Interviewer: What surface does this nanobody cover on its target, a bacterial anti-sigma factor antagonist?

Target sequence: MEHETREVGPVSVVSLRGEVDLEHSPVARDVLLRCVRAGRHLAVDLSGVSYIDSSGIASLVEAFQESRKRGTRFSLAAVSPTAMRVFELARLDRVFTIHDRLEDALADGA

Starting nanobody: QVQLQESGGGLVQAGGSLRLSCAASGNLSSTEILGWYRQAPGKEREFVAAIIGDWFPNYADSVKGRFTISRDNAKNTVYLQMNSLKPEDTAVYYCASIVRDYWGQGTQVTVSS

Here is the predicted structure of the unmutated complex.
């Protein structure tokens, strides 16, 4: 799994690429929490994610929960159809703010 | 291979409470997404609640405030505490490992008026 972080005004954009699974989710978790704990708004670009399992989803939820504690914004962008089905089954599609494109997340301020 | 076994169903009067249990056999990750679904006769299976790990619960609007999902990782068991039960809660309740698509056999809950 590869990751990249860039800053767009008050928003951190974390782009993930590859598989976000049991082996790789600790890295994803640390990157996301670092941004949130720094008081940044966070947009997570999932366009490069080919696979995500329950451990990867738990990392996203943990970052979301930390963002809520701090009063910062948290959103996901470009979620694949496969990942979206898992979110829908667990009703996480009603928990996360999800944009079709990263540009939409940035226009909305994360 | 994971097997899920529900228990705790039964007959209860409206306003009453039941606690469902779902024991998992096999190796489940502590971050596994576990959930409860229900199916009344002639209706489609519907979402009731899910929990990620032991710390992030999520509920259907129709049960929020009345039902509580919890998980004991040491016992490999997920629970559904059902309070203030209504006749419309009557259904077969299934436990599931949502991402892995494993389902239990179901336990009947019947709420009489």
């Amino acid at each position: 799994m590869e990751h990249e972080t860039r800053e767009v005004g008050p928003v951190s954009v974390v782009s993930l690429r590859g598989e976000v699974d049991l082996e790789h989710s600790p890295v994803a978790r640390d990157v996301l929490l670092r941004c949130v704990r720094a008081g940044r708004h966070l947009a997570v670009d999932l366009s490069g994610v080919s696979y995500i399992d329950s451990s990867g989803i738990a990392s996203l939820v943990e970052a979301f929960q930390e963002s809520r504690k701090r009063g910062t914004r948290f959103s996901l962008a470009a979620v694949s159809p496969t990942a979206m089905r898992v979110f829908e089954l667990a009703r996480l599609d009603r928990v996360f703010t999800i944009h079709d494109r990263l540009e939409d997340a940035l226009a909305d301020g994360a | 291979q994971v097997q899920l076994q529900e228990s705790g169903g039964g007959l209860v009067q409206a306003g009453g409470s039941l606690r469902l249990s779902c024991a998992a056999s096999g190796n489940l990750s502590s971050t596994e997404i576990l959930g409860w679904y229900r199916q009344a006769p002639g209706k489609e299976r519907e979402f009731v609640a899910a929990i990620i790990g032991d710390w992030f619960p999520n509920y259907a609007d129709s049960v929020k405030g009345r039902f509580t999902i919890s998980r004991d990782n040491a016992k490999n068991t997920v629970y559904l505490q059902m309070n203030s039960l209504k006749p419309e809660d009557t259904a077969v309740y299934y436990c599931a490992s949502i991402v892995r698509d494993y389902w239990g056999q179901g336990t009947q809950v019947t709420v009489s008026s």

Designer: A helical patch running from Ser54 to Gln65, plus a neighbouring helix and loop around Leu89 to Val95. Numbering is sequential along each chain, without an antibody scheme. All structures and outcomes here are predictions, with no measured affinity behind them.

Interviewer: With Ala50Leu in CDR2, does the binder hold on as well as before?

Designer: Even better, by prediction. Alanine only grazes the target's Ala90, while leucine rests against both Ala90 and Arg91. That reach seems to outweigh losses elsewhere, including the hydrogen bond from binder Tyr37 to the target's Leu89 backbone. This mutant becomes the parent.

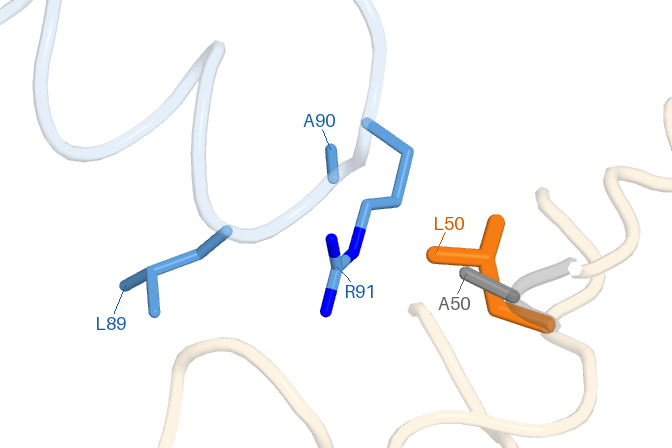
Ala50Leu beside target Leu89, Ala90 and Arg91, with the old side chain gray, the new one orange and target residues blue. The close-ups each come from a single predicted structure, whose polar contacts are dashed; the description keeps to bonds found in a majority of the models.

Interviewer: Do Ile33Leu in CDR1 and Phe56Met in CDR2 favour binding or disfavour it?

Designer: They strongly disfavour it in the model. The parent's Ile33 meets target Ser54 and Ile57, and its Phe56 covers Val61, Phe64, Gln65 and Leu92. The mutant finds no reliable placement, so neither substitution can be singled out.

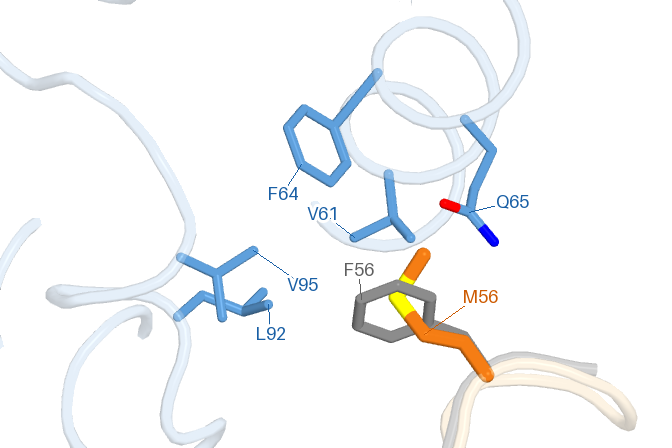
Phe56Met overlaid on the parent's pose, near target Val61, Phe64, Gln65 and Leu92.

Interviewer: Is the mutant with Thr31Asn, Ile33Val and Gly53Leu a stronger binder?

Designer: Yes, predicted stronger. In CDR1, Asn31 keeps threonine's contacts with target Ser55 and Ala58 and adds hydrogen bonds to Ser54 and Ser55, while Val33 trades Ser54 and Ile57 for Ala90. In CDR2, Leu53 reaches target Ala58 and Glu62, where glycine had no lasting contact. The credit can't be divided here, and all three carry forward.

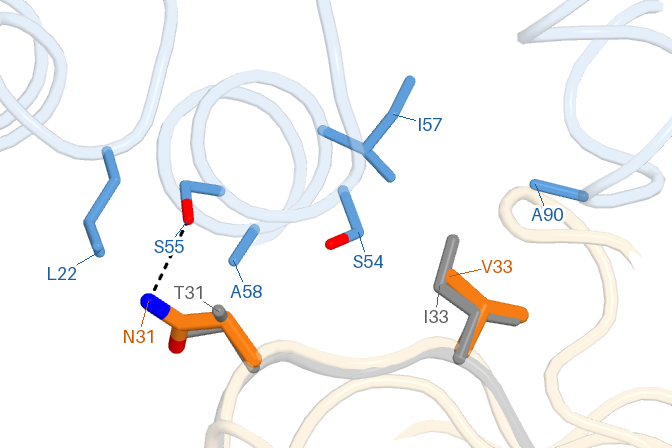
Thr31Asn and Ile33Val near target Ser54, Ser55, Ile57, Ala58 and Ala90.

Interviewer: Suppose Ile98Val and Val99Ile go into CDR3. What happens to binding?

Designer: It would likely improve. The smaller Val98 still touches target Leu89, and the longer Ile99 adds Ser54 to its contact with Val86. Binder Asn31 loses its hydrogen bond to Ser54, but the pair may fit the surface more closely. Both join the parent.

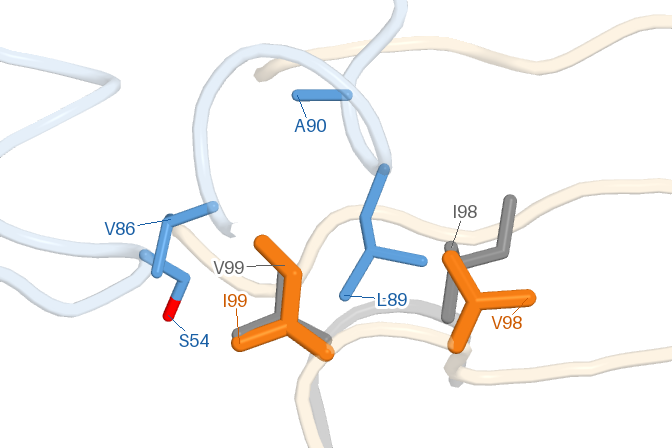
Ile98Val and Val99Ile beside target Ser54, Val86, Leu89 and Ala90.

Interviewer: What's the binding outcome of Leu50Trp?

Designer: A large predicted reduction. Leucine lies against target Ala90 and Arg91; tryptophan hydrogen-bonds to the Ala90 backbone and touches Arg91 and Leu92. However, binder Ile52 loses target Ile57, and binder Asn58 loses its packing against Arg91. The bulky ring probably disturbs its neighbours, and the parent stays.

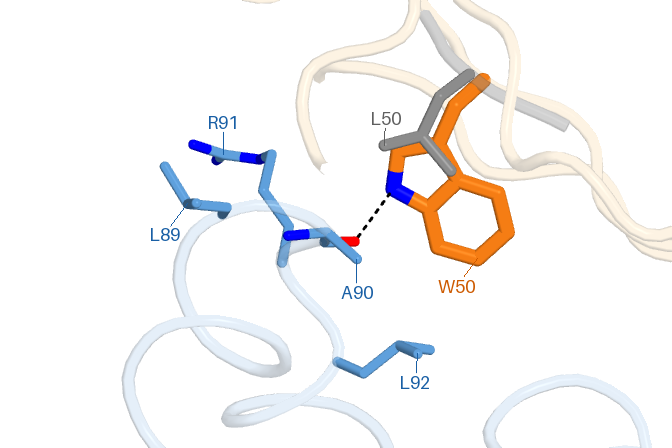
Leu50Trp near target Ala90, Arg91 and Leu92.

Interviewer: Do Ile52Phe and Val98Phe weaken or strengthen the grip?

Designer: The prediction has them weakening it greatly. In the parent, Ile52 of CDR2 nestles among target Ile57, Val61 and Leu92, and Val98 meets Leu89. With both rings present, no dependable complex emerges. Crowding is plausible, at either site or both.

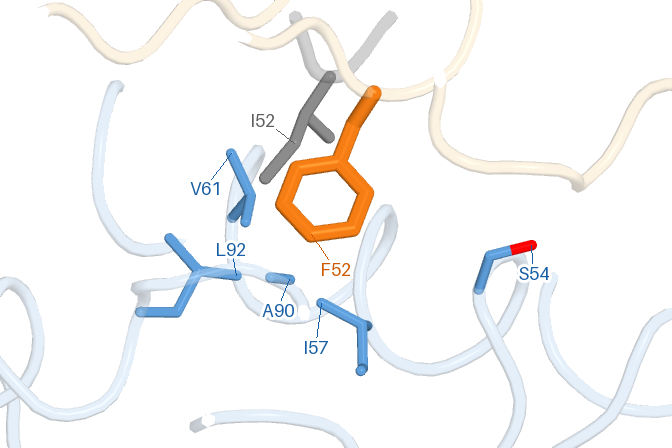
Ile52Phe near target Ile57, Val61 and Leu92.

Interviewer: Does the binder hold on as well with Asn31Arg, Glu32Asn and Leu50Tyr?

Designer: No, it's expected to hold far less well. Arg31 gives up asparagine's contacts with target Ser55 and Ala58, and Asn32 merely brushes Ala58, as glutamate did Ser54. Tyr50 keeps target Ala90 and Arg91 and adds a hydrogen bond to the Ala90 backbone. But the binder shifts, and its Ile52, Leu53 and Trp55 each lose a hydrophobic partner. The cause isn't isolated, though tyrosine echoes tryptophan.

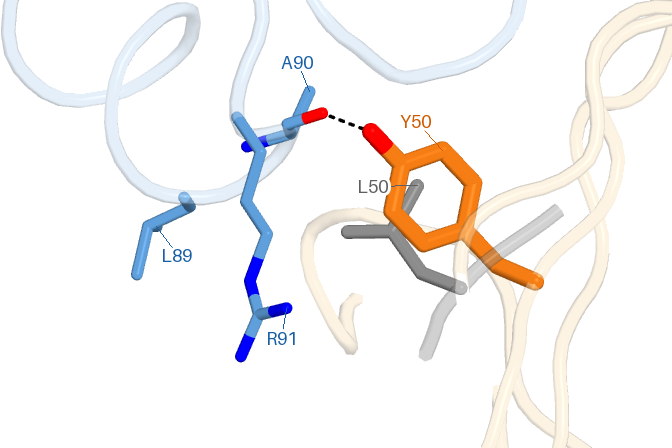
Leu50Tyr beside target Leu89, Ala90 and Arg91.

Interviewer: Does Ile52Leu favour binding or disfavour it?

Designer: It sharply disfavours predicted binding. Leucine keeps target Ile57 and Val61 but loses Leu92, which binder Phe56 picks up, and binder Leu53 loses Glu62. These changes look small for such a drop. The isomers branch at different carbons, so I infer that exact shape matters here.

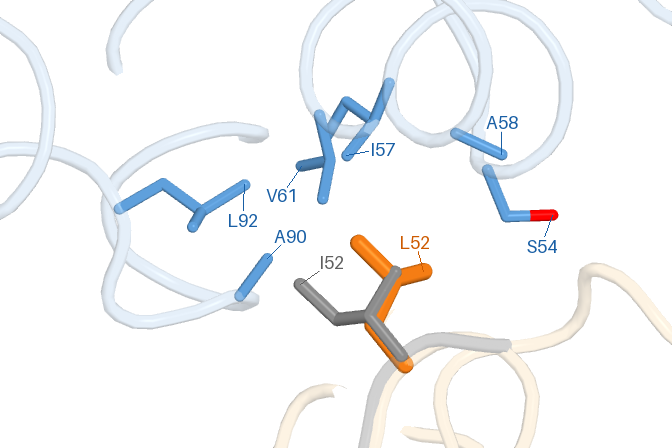
Ile52Leu among target Ile57, Val61 and Leu92.

Interviewer: Is the Leu53Pro mutant a stronger binder than the parent?

Designer: No, weaker in the model. Leucine spans target Ala58 and Glu62, while proline keeps no stable contact. Its short ring presumably lacks the reach and may constrain the loop. This supports leucine's contribution to the earlier triple substitution.

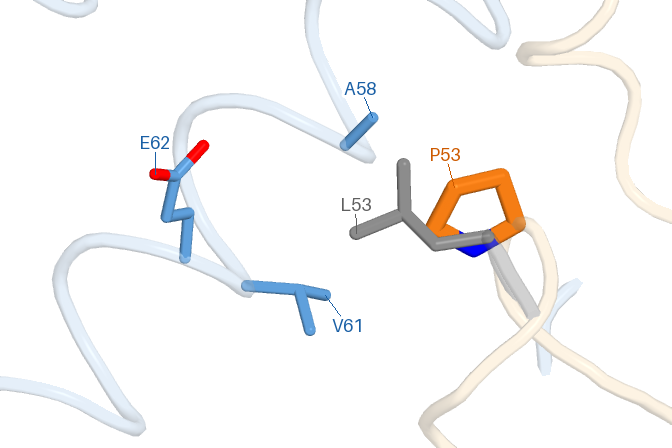
Leu53Pro near target Ala58, Val61 and Glu62.

Interviewer: Suppose we introduce Leu50Ile and Leu53Glu. What then?

Designer: Binding would probably weaken a great deal. Ile50 keeps target Ala90 but loses Arg91, and Glu53 keeps Ala58 but loses Glu62. Binder Ile52 also slips off target Val61. Repulsion between the two glutamates is plausible, though either substitution could be responsible.

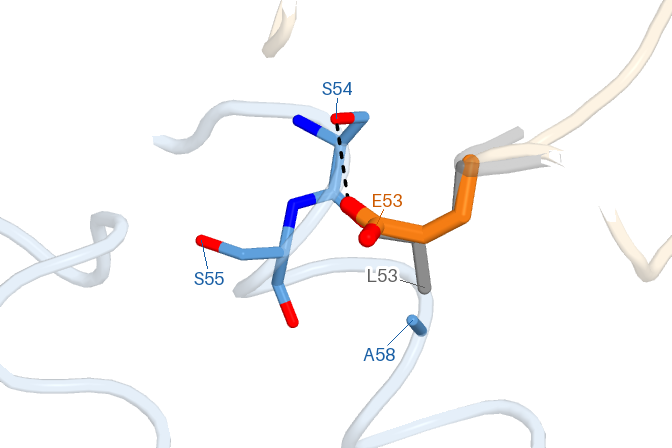
Leu53Glu near target Ser54, Ser55 and Ala58, with the parent overlaid on the mutant's pose.

Interviewer: What's the outcome of Leu50Lys?

Designer: A steep fall in predicted binding. Leucine's packing against target Ala90 and Arg91 gives way to a complex too uncertain to read. Lysine would bring positive charge beside an arginine, at a spot that apparently prefers a nonpolar group.

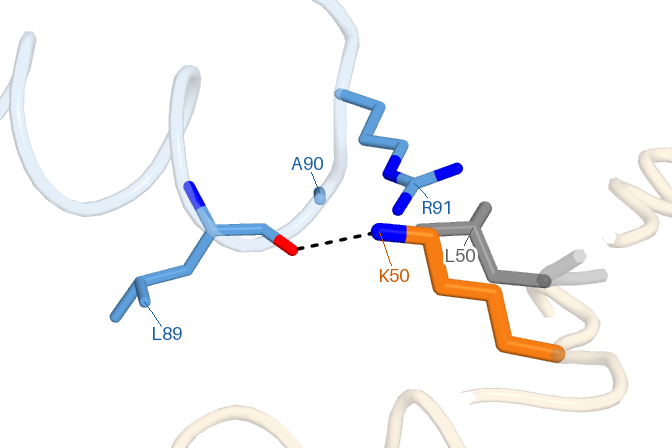
Leu50Lys near target Leu89, Ala90 and Arg91.

Interviewer: Does Trp55Ile, in CDR2, weaken or strengthen the grip?

Designer: It weakens the modelled grip. Tryptophan lies across target Val61, Glu62 and Gln65, whereas isoleucine only skims Gln65. Binder Phe56 gains target Gln65 and Leu92, apparently without compensating. A broad ring seems better suited to covering this stretch of helix.

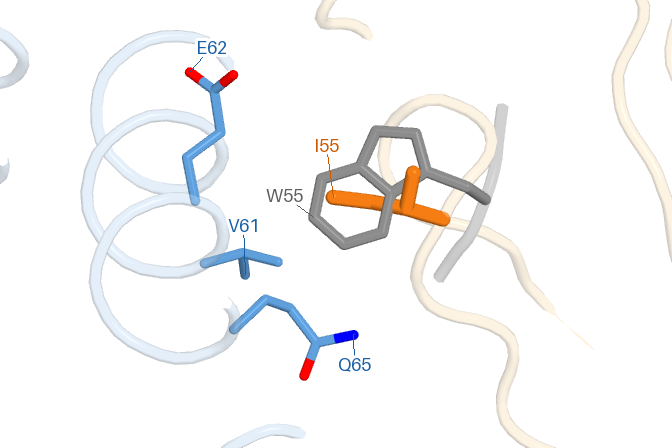
Trp55Ile beside target Val61, Glu62 and Gln65.

Interviewer: Does the Asn58Trp mutant hold on as well as the parent?

Designer: No, far less well, by prediction. The binder's Asn58 sits against target Arg91, and with tryptophan the model can't settle on a binding mode. There may be too little room beside that target loop.

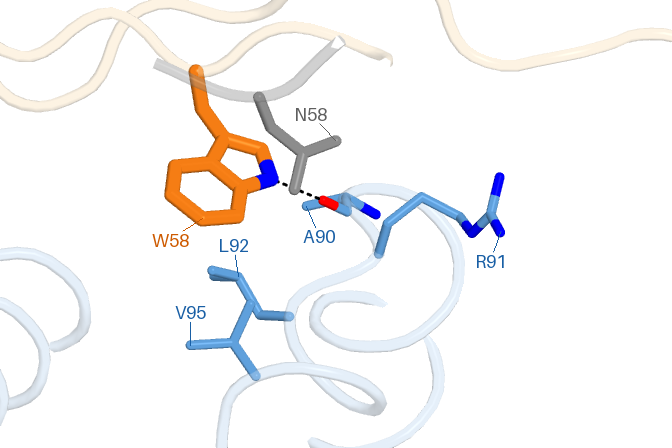
Asn58Trp near target Ala90, Arg91, Leu92 and Val95.

Interviewer: Do Leu50Phe, Phe56Trp and Ile99Thr favour binding or disfavour it?

Designer: They heavily disfavour computed binding. In the parent, these positions cover target Ala90 and Arg91, Val61 and Phe64, and Ser54 and Val86, respectively. The mutant has no trustworthy pose. Two side chains grow and one turns polar, so the cause stays open.

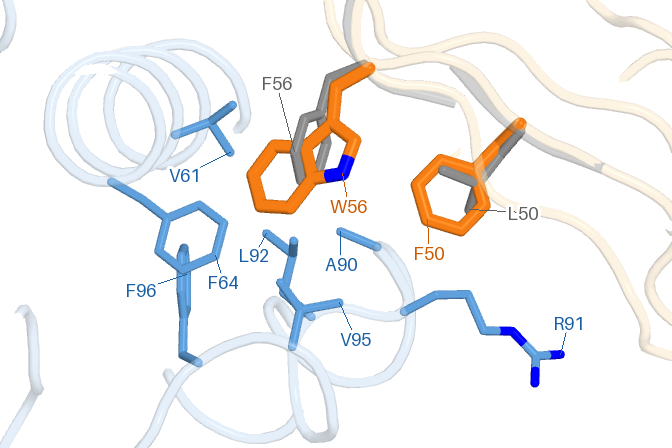
Leu50Phe and Phe56Trp overlaid on the parent's pose, near target Val61, Phe64, Ala90 and Arg91.

Interviewer: Is the mutant with Glu32Gly, Phe56Asp and Val98Arg stronger?

Designer: No, predicted much weaker, with no convincing placement. The parent's Glu32 hardly meets the target, but Phe56 lies against target Val61 and Phe64, and Val98 against Leu89. Charges facing those hydrophobic residues are likely costly, although glycine could also loosen CDR1.

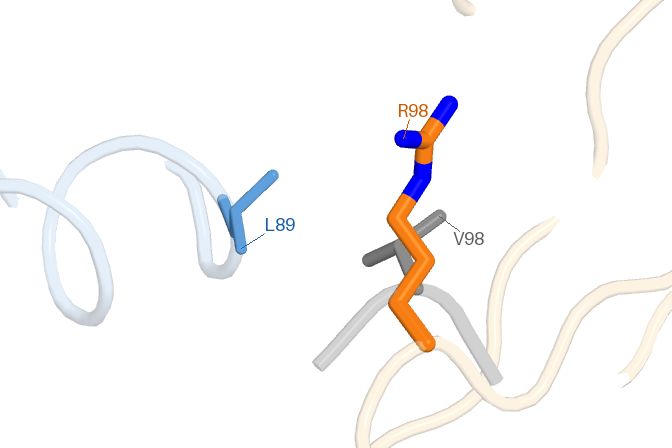
Val98Arg overlaid on the parent's pose, beside target Leu89.

Interviewer: Suppose Leu50Ile, Ile52Leu and Ile99Val go in. What happens?

Designer: Binding would probably drop substantially. Ile50 retains target Ala90 and Arg91, but Leu52 again loses Leu92, and Val99 keeps Val86 while losing Ser54. Ile52Leu alone brings a large predicted loss, so it could account for this one.

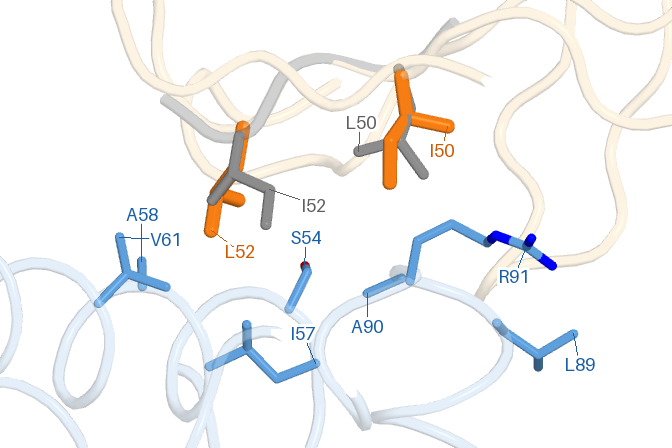
Leu50Ile and Ile52Leu near target Ile57, Val61, Ala90 and Arg91.

Interviewer: Which design comes out best overall?

Designer: The parent carrying Thr31Asn, Ile33Val, Ala50Leu, Gly53Leu, Ile98Val and Val99Ile. Its predicted binding is far better than the starting design's, and its interface is confidently modelled.

Final sequence: QVQLQESGGGLVQAGGSLRLSCAASGNLSSNEVLGWYRQAPGKEREFVALIILDWFPNYADSVKGRFTISRDNAKNTVYLQMNSLKPEDTAVYYCASVIRDYWGQGTQVTVSS

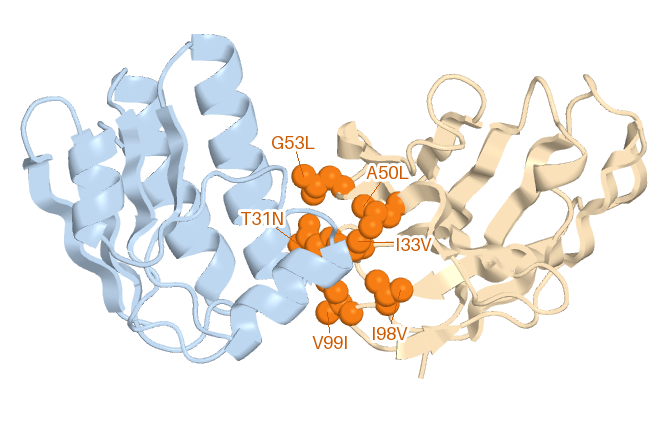
The whole final complex, with the target pale blue, the binder pale orange and side chains that differ from the start as orange spheres.

Interviewer: So what does this target want from a binder?

Designer: The predictions favour closely fitted hydrophobic side chains, mostly in CDR2. They favour leucine at binder position 50 against target Ala90 and Arg91, isoleucine at 52 among Ile57, Val61 and Leu92, leucine at 53 over Ala58 and Glu62, and tryptophan at 55 along Val61, Glu62 and Gln65. A modest side chain such as asparagine suits binder position 58, beside target Arg91.

Support for the rest comes only from combined substitutions: binder Phe56 against target Val61 and Phe64, Asn31 by Ser55 and Ala58, Val98 on Leu89, and Ile99 over Ser54 and Val86.

The predictions argue against large rings at binder positions 50 and 58, lysine at 50, proline at 53, isoleucine at 55, and even leucine at 52. More tentatively, they discourage charges facing the hydrophobic patch, and extra hydrogen bonds gained at the expense of neighbouring packing.